# Side-chain replacements in a nanobody designed against M.MthZI

The target was the type II methyltransferase M.MthZI from Methanothermobacter thermautotrophicus.

Target sequence: MKTTHRIYFKNSADMNELKDKSINLVVTSPPYPMVEIWDRLFSELNPKIEETLIDEEDGLRSYNLMHEELEKVWHEVDRVTAPGGVVIINIGDATRKIGKKFQLYPNHVRTIDFFFDRGYQVLPFIIWRKQSNKPTKFMGSGMLPPNAYVTHEHEYILIFRKEGPRQFKTEEERKLRRESAYFWEERNQWFSDVWTDLTGVSQRLNHKNLRKRAAAYPFELAYRLINMYSIMGDWVLDPFLGTGTTMIAAACAGRNSIGYELDHNFKDLIESRINETLKLSNEIVMRRINDHIEFIREKNGKYYSENYKFKVTTRQEQDIRLYYPRTYKKIKNNEFEFFYQEVNPKKERQSKLNI

Starting nanobody, numbered sequentially along the chain: DVQLVESGGGLVQAGGSLRLSCAASGFTFSTDWMYWGRQAPGKGREWVSGISGSGDFTAYASSVKGRFTISRDNAKNTLYLQMNNLKPEDTALYYCARGELYGSYSMYFDYWGQGTQVTVSS

All structures and effects on binding described here were predicted by computation, and none was measured.

## CDR1 at the edge of the interface

The replacement F27T, in the binder's CDR1, left the ranking essentially unchanged. F27 had no consistent partner on the target, and the smaller threonine only grazed target L210. In a shifted pose, binder T31 gained contact with target L210 and R211, while binder R98 lost its hydrogen bond to the backbone of target G200. The starting design remained the current lead.

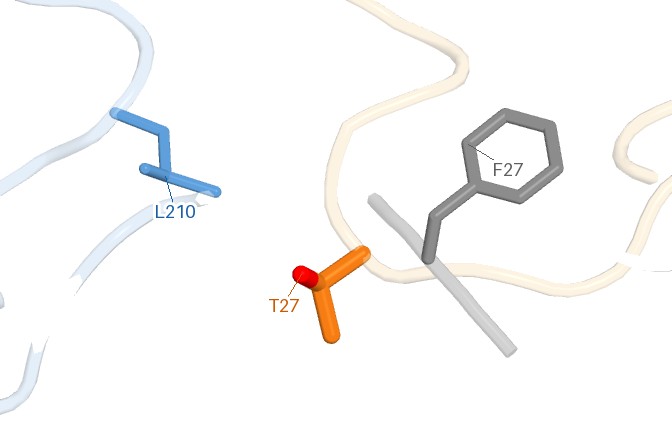
F27T near target L210, with the old side chain in gray, the new one in orange and target residues in blue. Only one of the repeated predictions is pictured each time, with dashes for its possible hydrogen bonds; the text counts only contacts that most of the models share.

For T31Y, in the same loop, the predicted effect was negative. T31 had made no lasting contact, and the tyrosine variant could not be placed reliably on the target. The contacts therefore offered no explanation for the loss, and threonine was retained.

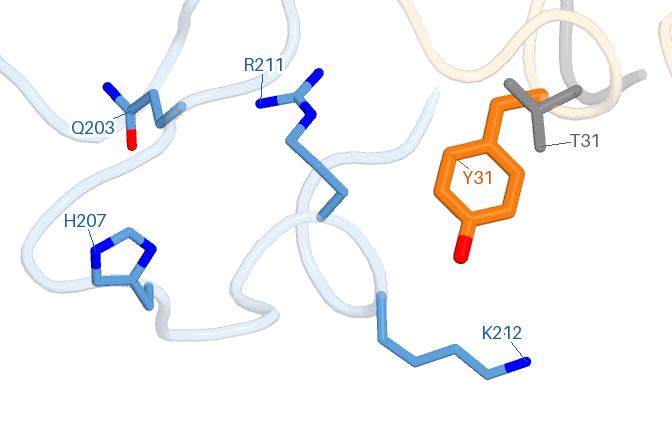
T31Y with target Q203, H207, R211 and K212.

## CDR3 position 107

The CDR3 variant M107Q ranked level with the current lead. Methionine had lightly brushed target W38 and F266, whereas glutamine rested against F266 and formed a hydrogen bond with target D263. The pose also moved, and binder A61 and S62 lost interactions with target N265. These changes may have offset one another, and the replacement was not adopted.

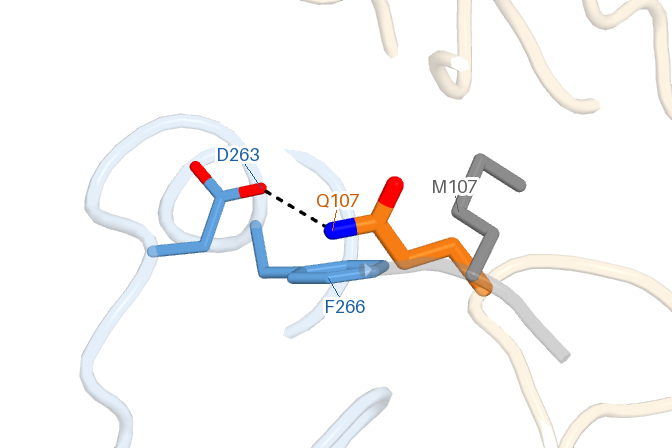
M107Q with target D263 and F266.

M107R, at the same position, was predicted to boost binding. In place of methionine's marginal contacts, arginine packed against I37 in a target helix, although binder Y108 lost its contact with target W38 and binder W112 its contact with I37. No salt bridge was seen for the arginine, so the benefit may have come from the packing of its long side chain. This variant became the current lead.

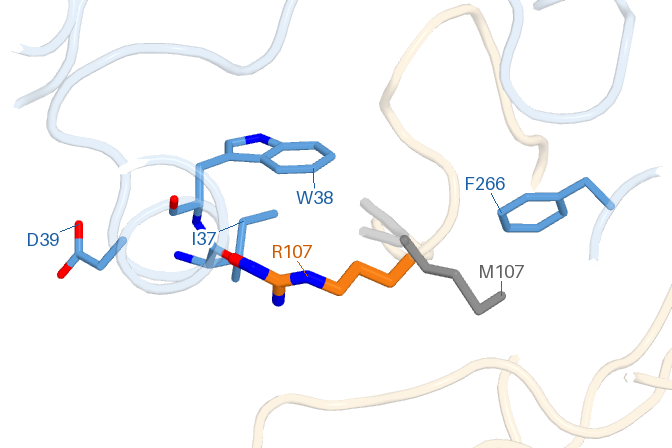
M107R with target I37, W38, D39 and F266.

## Aromatic side chains across the CDRs

The variant carrying F57W, in CDR2, ranked lower. F57 had lain against N275, E276 and K279 on a helical face of the target. The larger tryptophan kept the first two partners but exchanged K279 for target S272. As the pose shifted, the backbone of binder Y60 lost its hydrogen bond to target D268, and binder R107 left target I37. The double ring may have been too bulky to fit without disturbing other contacts, and it was not kept.

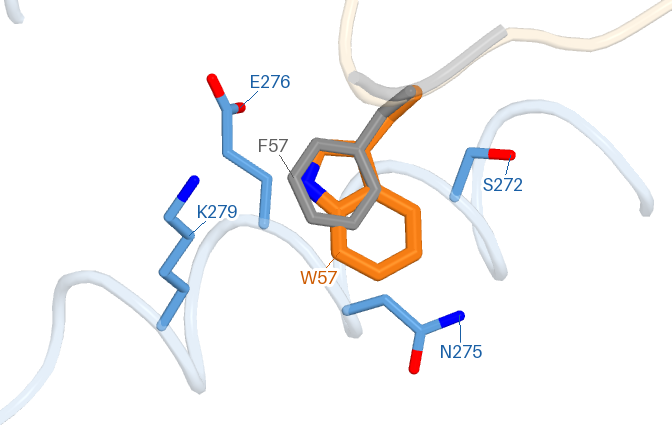
F57W with target S272, N275, E276 and K279.

F109L, in CDR3, had a neutral predicted effect. Phenylalanine had lacked a stable contact, while leucine reached R213 in a target loop. The binder's N-terminal D1 also gained hydrogen bonds to the backbone of target N206 and K208, but packing was lost between binder L101 and target T243 and between binder R107 and target I37. The current lead kept F109.

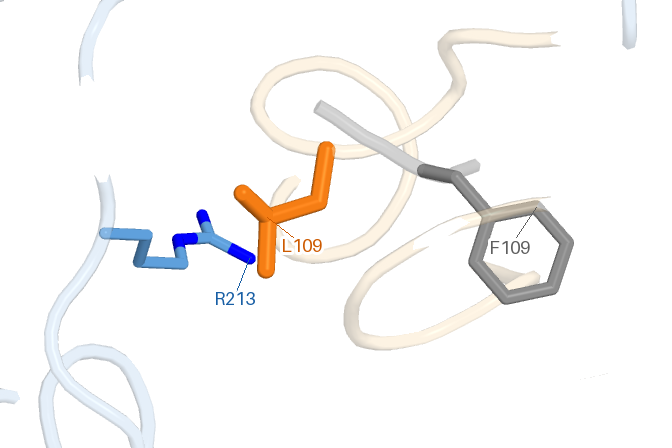
F109L beside target R213.

F57S was predicted to diminish binding. Serine formed a hydrogen bond with target E276 but gave up the ring's packing along the helix. The accompanying shift broke the hydrogen bond from binder W33 to E276 and a salt bridge from binder D56 to target K279. A small polar group was apparently a poor substitute for the aromatic surface, and the variant was set aside.

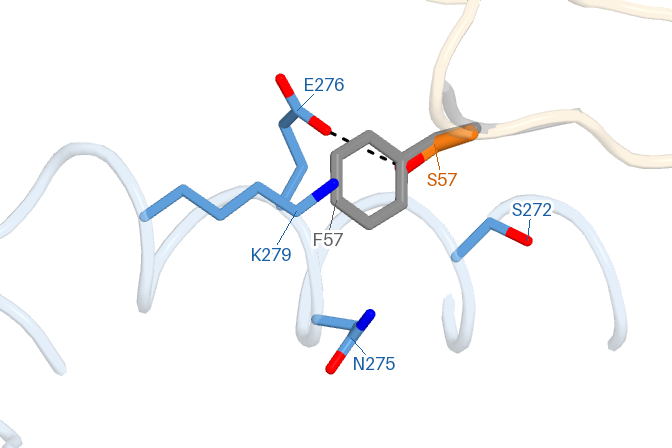
F57S with target S272, N275, E276 and K279.

In CDR1, W33T produced a large predicted loss. The tryptophan had spanned target L269, S272, R273 and E276 and donated a hydrogen bond to E276. With threonine, no dependable binding pose was obtained. This suggested that the indole, which combines a broad flat surface with a hydrogen-bond donor, anchored the binder on the helix in a way that a short side chain could not. W33 was retained.

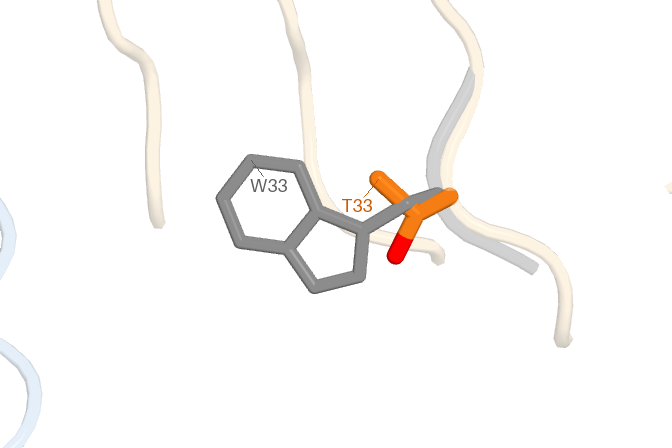
W33T, with the old binder superimposed on the new pose and no target residue near enough to be drawn.

In CDR2, F57Y produced a predicted gain. Like phenylalanine, tyrosine lay against target N275 and E276, though it did not pack against K279 in this model. The pose shifted so that binder Y105 met target P31 and F240 and formed a hydrogen bond with target E261, while binder R107 lost target I37.

Taken with the tryptophan and serine variants, the result suggested that a single six-membered ring suited position 57. No hydrogen bond was seen for the added hydroxyl, so its advantage over phenylalanine may have been indirect. F57Y joined M107R in the current lead.

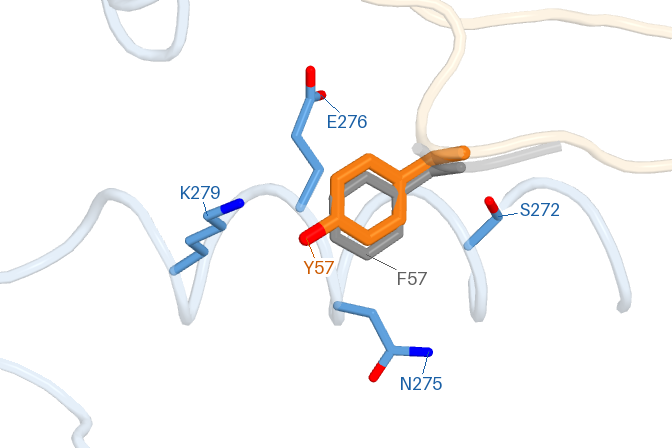
F57Y with target S272, N275, E276 and K279.

## CDR3 positions 101 and 104

L101N made no appreciable difference to the ranking. Leucine had packed against target T243, with a backbone hydrogen bond to target T245, whereas asparagine only skimmed target K130 and P218. Its neighbours changed partners as the pose moved. Binder E100 gained a salt bridge with target R273, and binder Y102 gained hydrogen bonds to the backbone of target V27 and T28, while binder Y105 left target P31, W38 and F240. The replacement was not carried forward.

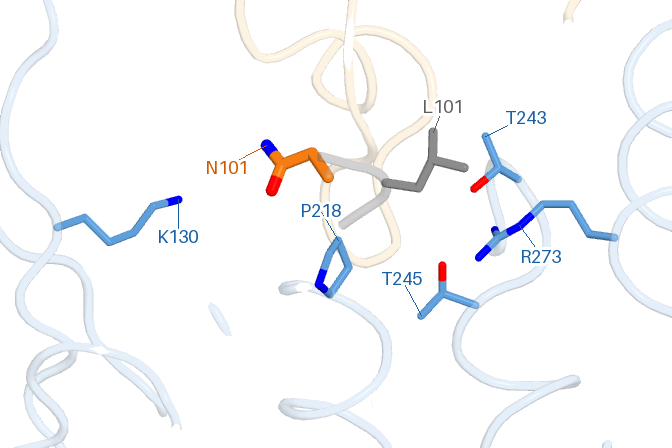
L101N with target K130, P218, T243, T245 and R273.

With L101Q, the predicted effect was also neutral. The longer amide traded leucine's contacts for glancing ones with target G200, V201 and Y217. Binder E100 gained a hydrogen bond to the backbone of target T243, but binder Y102 lost its packing against target N90, P218 and L221. Leucine thus appeared dispensable, although neither amide displaced the current lead.

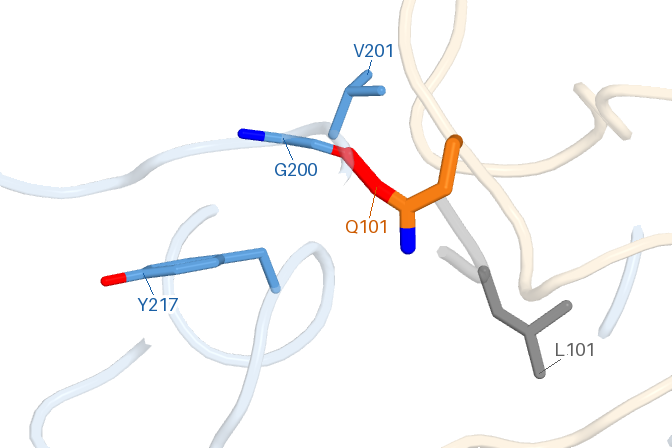
L101Q with target G200, V201 and Y217, the old binder superimposed on the new pose.

The S104F variant ranked far lower. Serine had sat against target F240 and formed a hydrogen bond with its backbone. Phenylalanine lost that bond while packing against target P31, L41, F240 and L262. In the altered pose, binder Y102 came away from target N90 and P218, and binder W47 from target F266. The ring found hydrophobic partners, but its bulk probably moved the binder off more valuable contacts. S104 was retained.

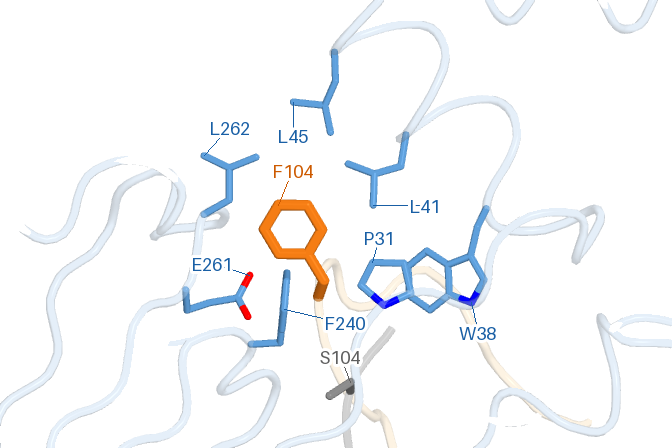
S104F with target residues including P31, L41, F240 and L262, the old binder superimposed on the new pose.

The L101T variant ranked higher. Threonine gave up leucine's interactions with target T243 and T245 and made only faint contact with target Y217 and P218. Binder E100 packed against target R273 and formed a salt bridge with it, and binder Y102 gained a hydrogen bond to the backbone of target V27. Binder Y105 lost target P31, W38 and F240.

The asparagine variant had shown much the same rearrangement without a gain, so these contacts did not fully explain the result. One possibility is that threonine's short, branched side chain favored a suitable loop conformation. L101T was added to the current lead.

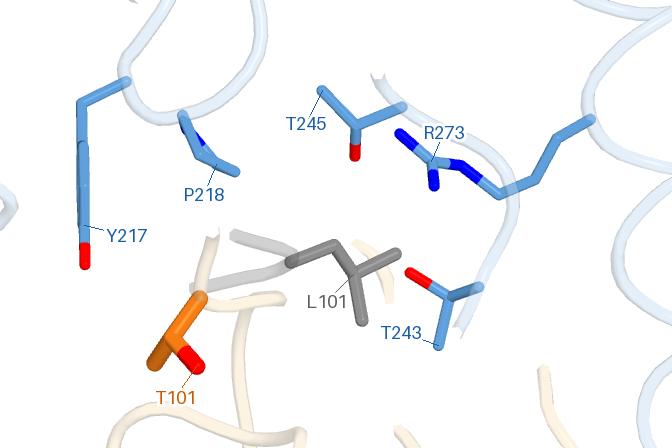
L101T with target Y217, P218, T243, T245 and R273.

## CDR1 position 31

T31Y, applied this time to the lead carrying F57Y, L101T and M107R, left the ranking about where it was. Threonine had only just reached target R213, whereas tyrosine packed against it and formed a hydrogen bond. Binder F27 and R98 gained contacts with target S202, and binder Y105 lost its packing against target D93. The replacement was not kept. Its negative predicted effect in the starting design suggested that tolerance for tyrosine here depended on the rest of the binder.

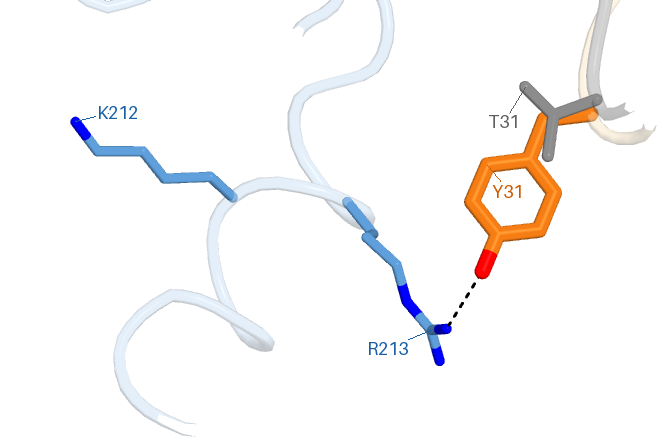
T31Y with target K212 and R213.

## The interface as a whole

The best design combined F57Y, L101T and M107R and ranked far higher than the starting nanobody. Its interface was predicted with moderate confidence.

Final sequence: DVQLVESGGGLVQAGGSLRLSCAASGFTFSTDWMYWGRQAPGKGREWVSGISGSGDYTAYASSVKGRFTISRDNAKNTLYLQMNNLKPEDTALYYCARGETYGSYSRYFDYWGQGTQVTVSS

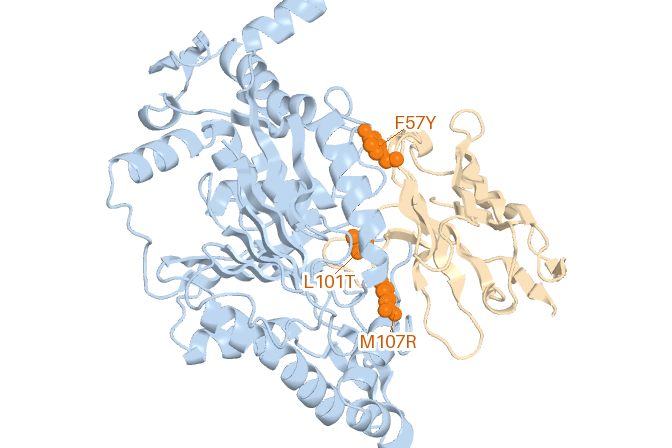
The final complex, with the target in pale blue, the binder in pale orange and the side chains introduced by F57Y, L101T and M107R as orange spheres.

On the target's helical face from N265 to K279, the predictions favored aromatic packing supported by polar contacts. Binder W33 appeared central, and position 57 did best with tyrosine, followed by phenylalanine. Binder Y35 and W47 also covered target L269, the backbones of binder T58 and Y60 formed hydrogen bonds with target S272 and D268, and binder K65 made a salt bridge with D268. These supporting positions were not varied, so their importance was inferred from contacts alone.

In CDR3, the predictions favored threonine at 101, a small hydrogen-bonding serine at 104, and arginine at 107, which lay against target I37 and W38 in the final model. Among the unvaried residues, binder Y102 was extensively packed against target residues including N90, P218 and L221, with hydrogen bonds to the backbone of target V27 and T28. Binder Y105 lay against target Y32, V35 and D93, and binder E100 paired its negative charge with target R273.

The predictions argued against shrinking W33 to threonine, placing serine or tryptophan at 57, and putting a bulky ring at 104. The replacements tried at binder positions 27, 31 and 109 brought no predicted gain, even where they added a contact. Overall, the predictions favored preserving the aromatic cover of the helix and the seating of Y102 over adding contacts at the edge of the interface.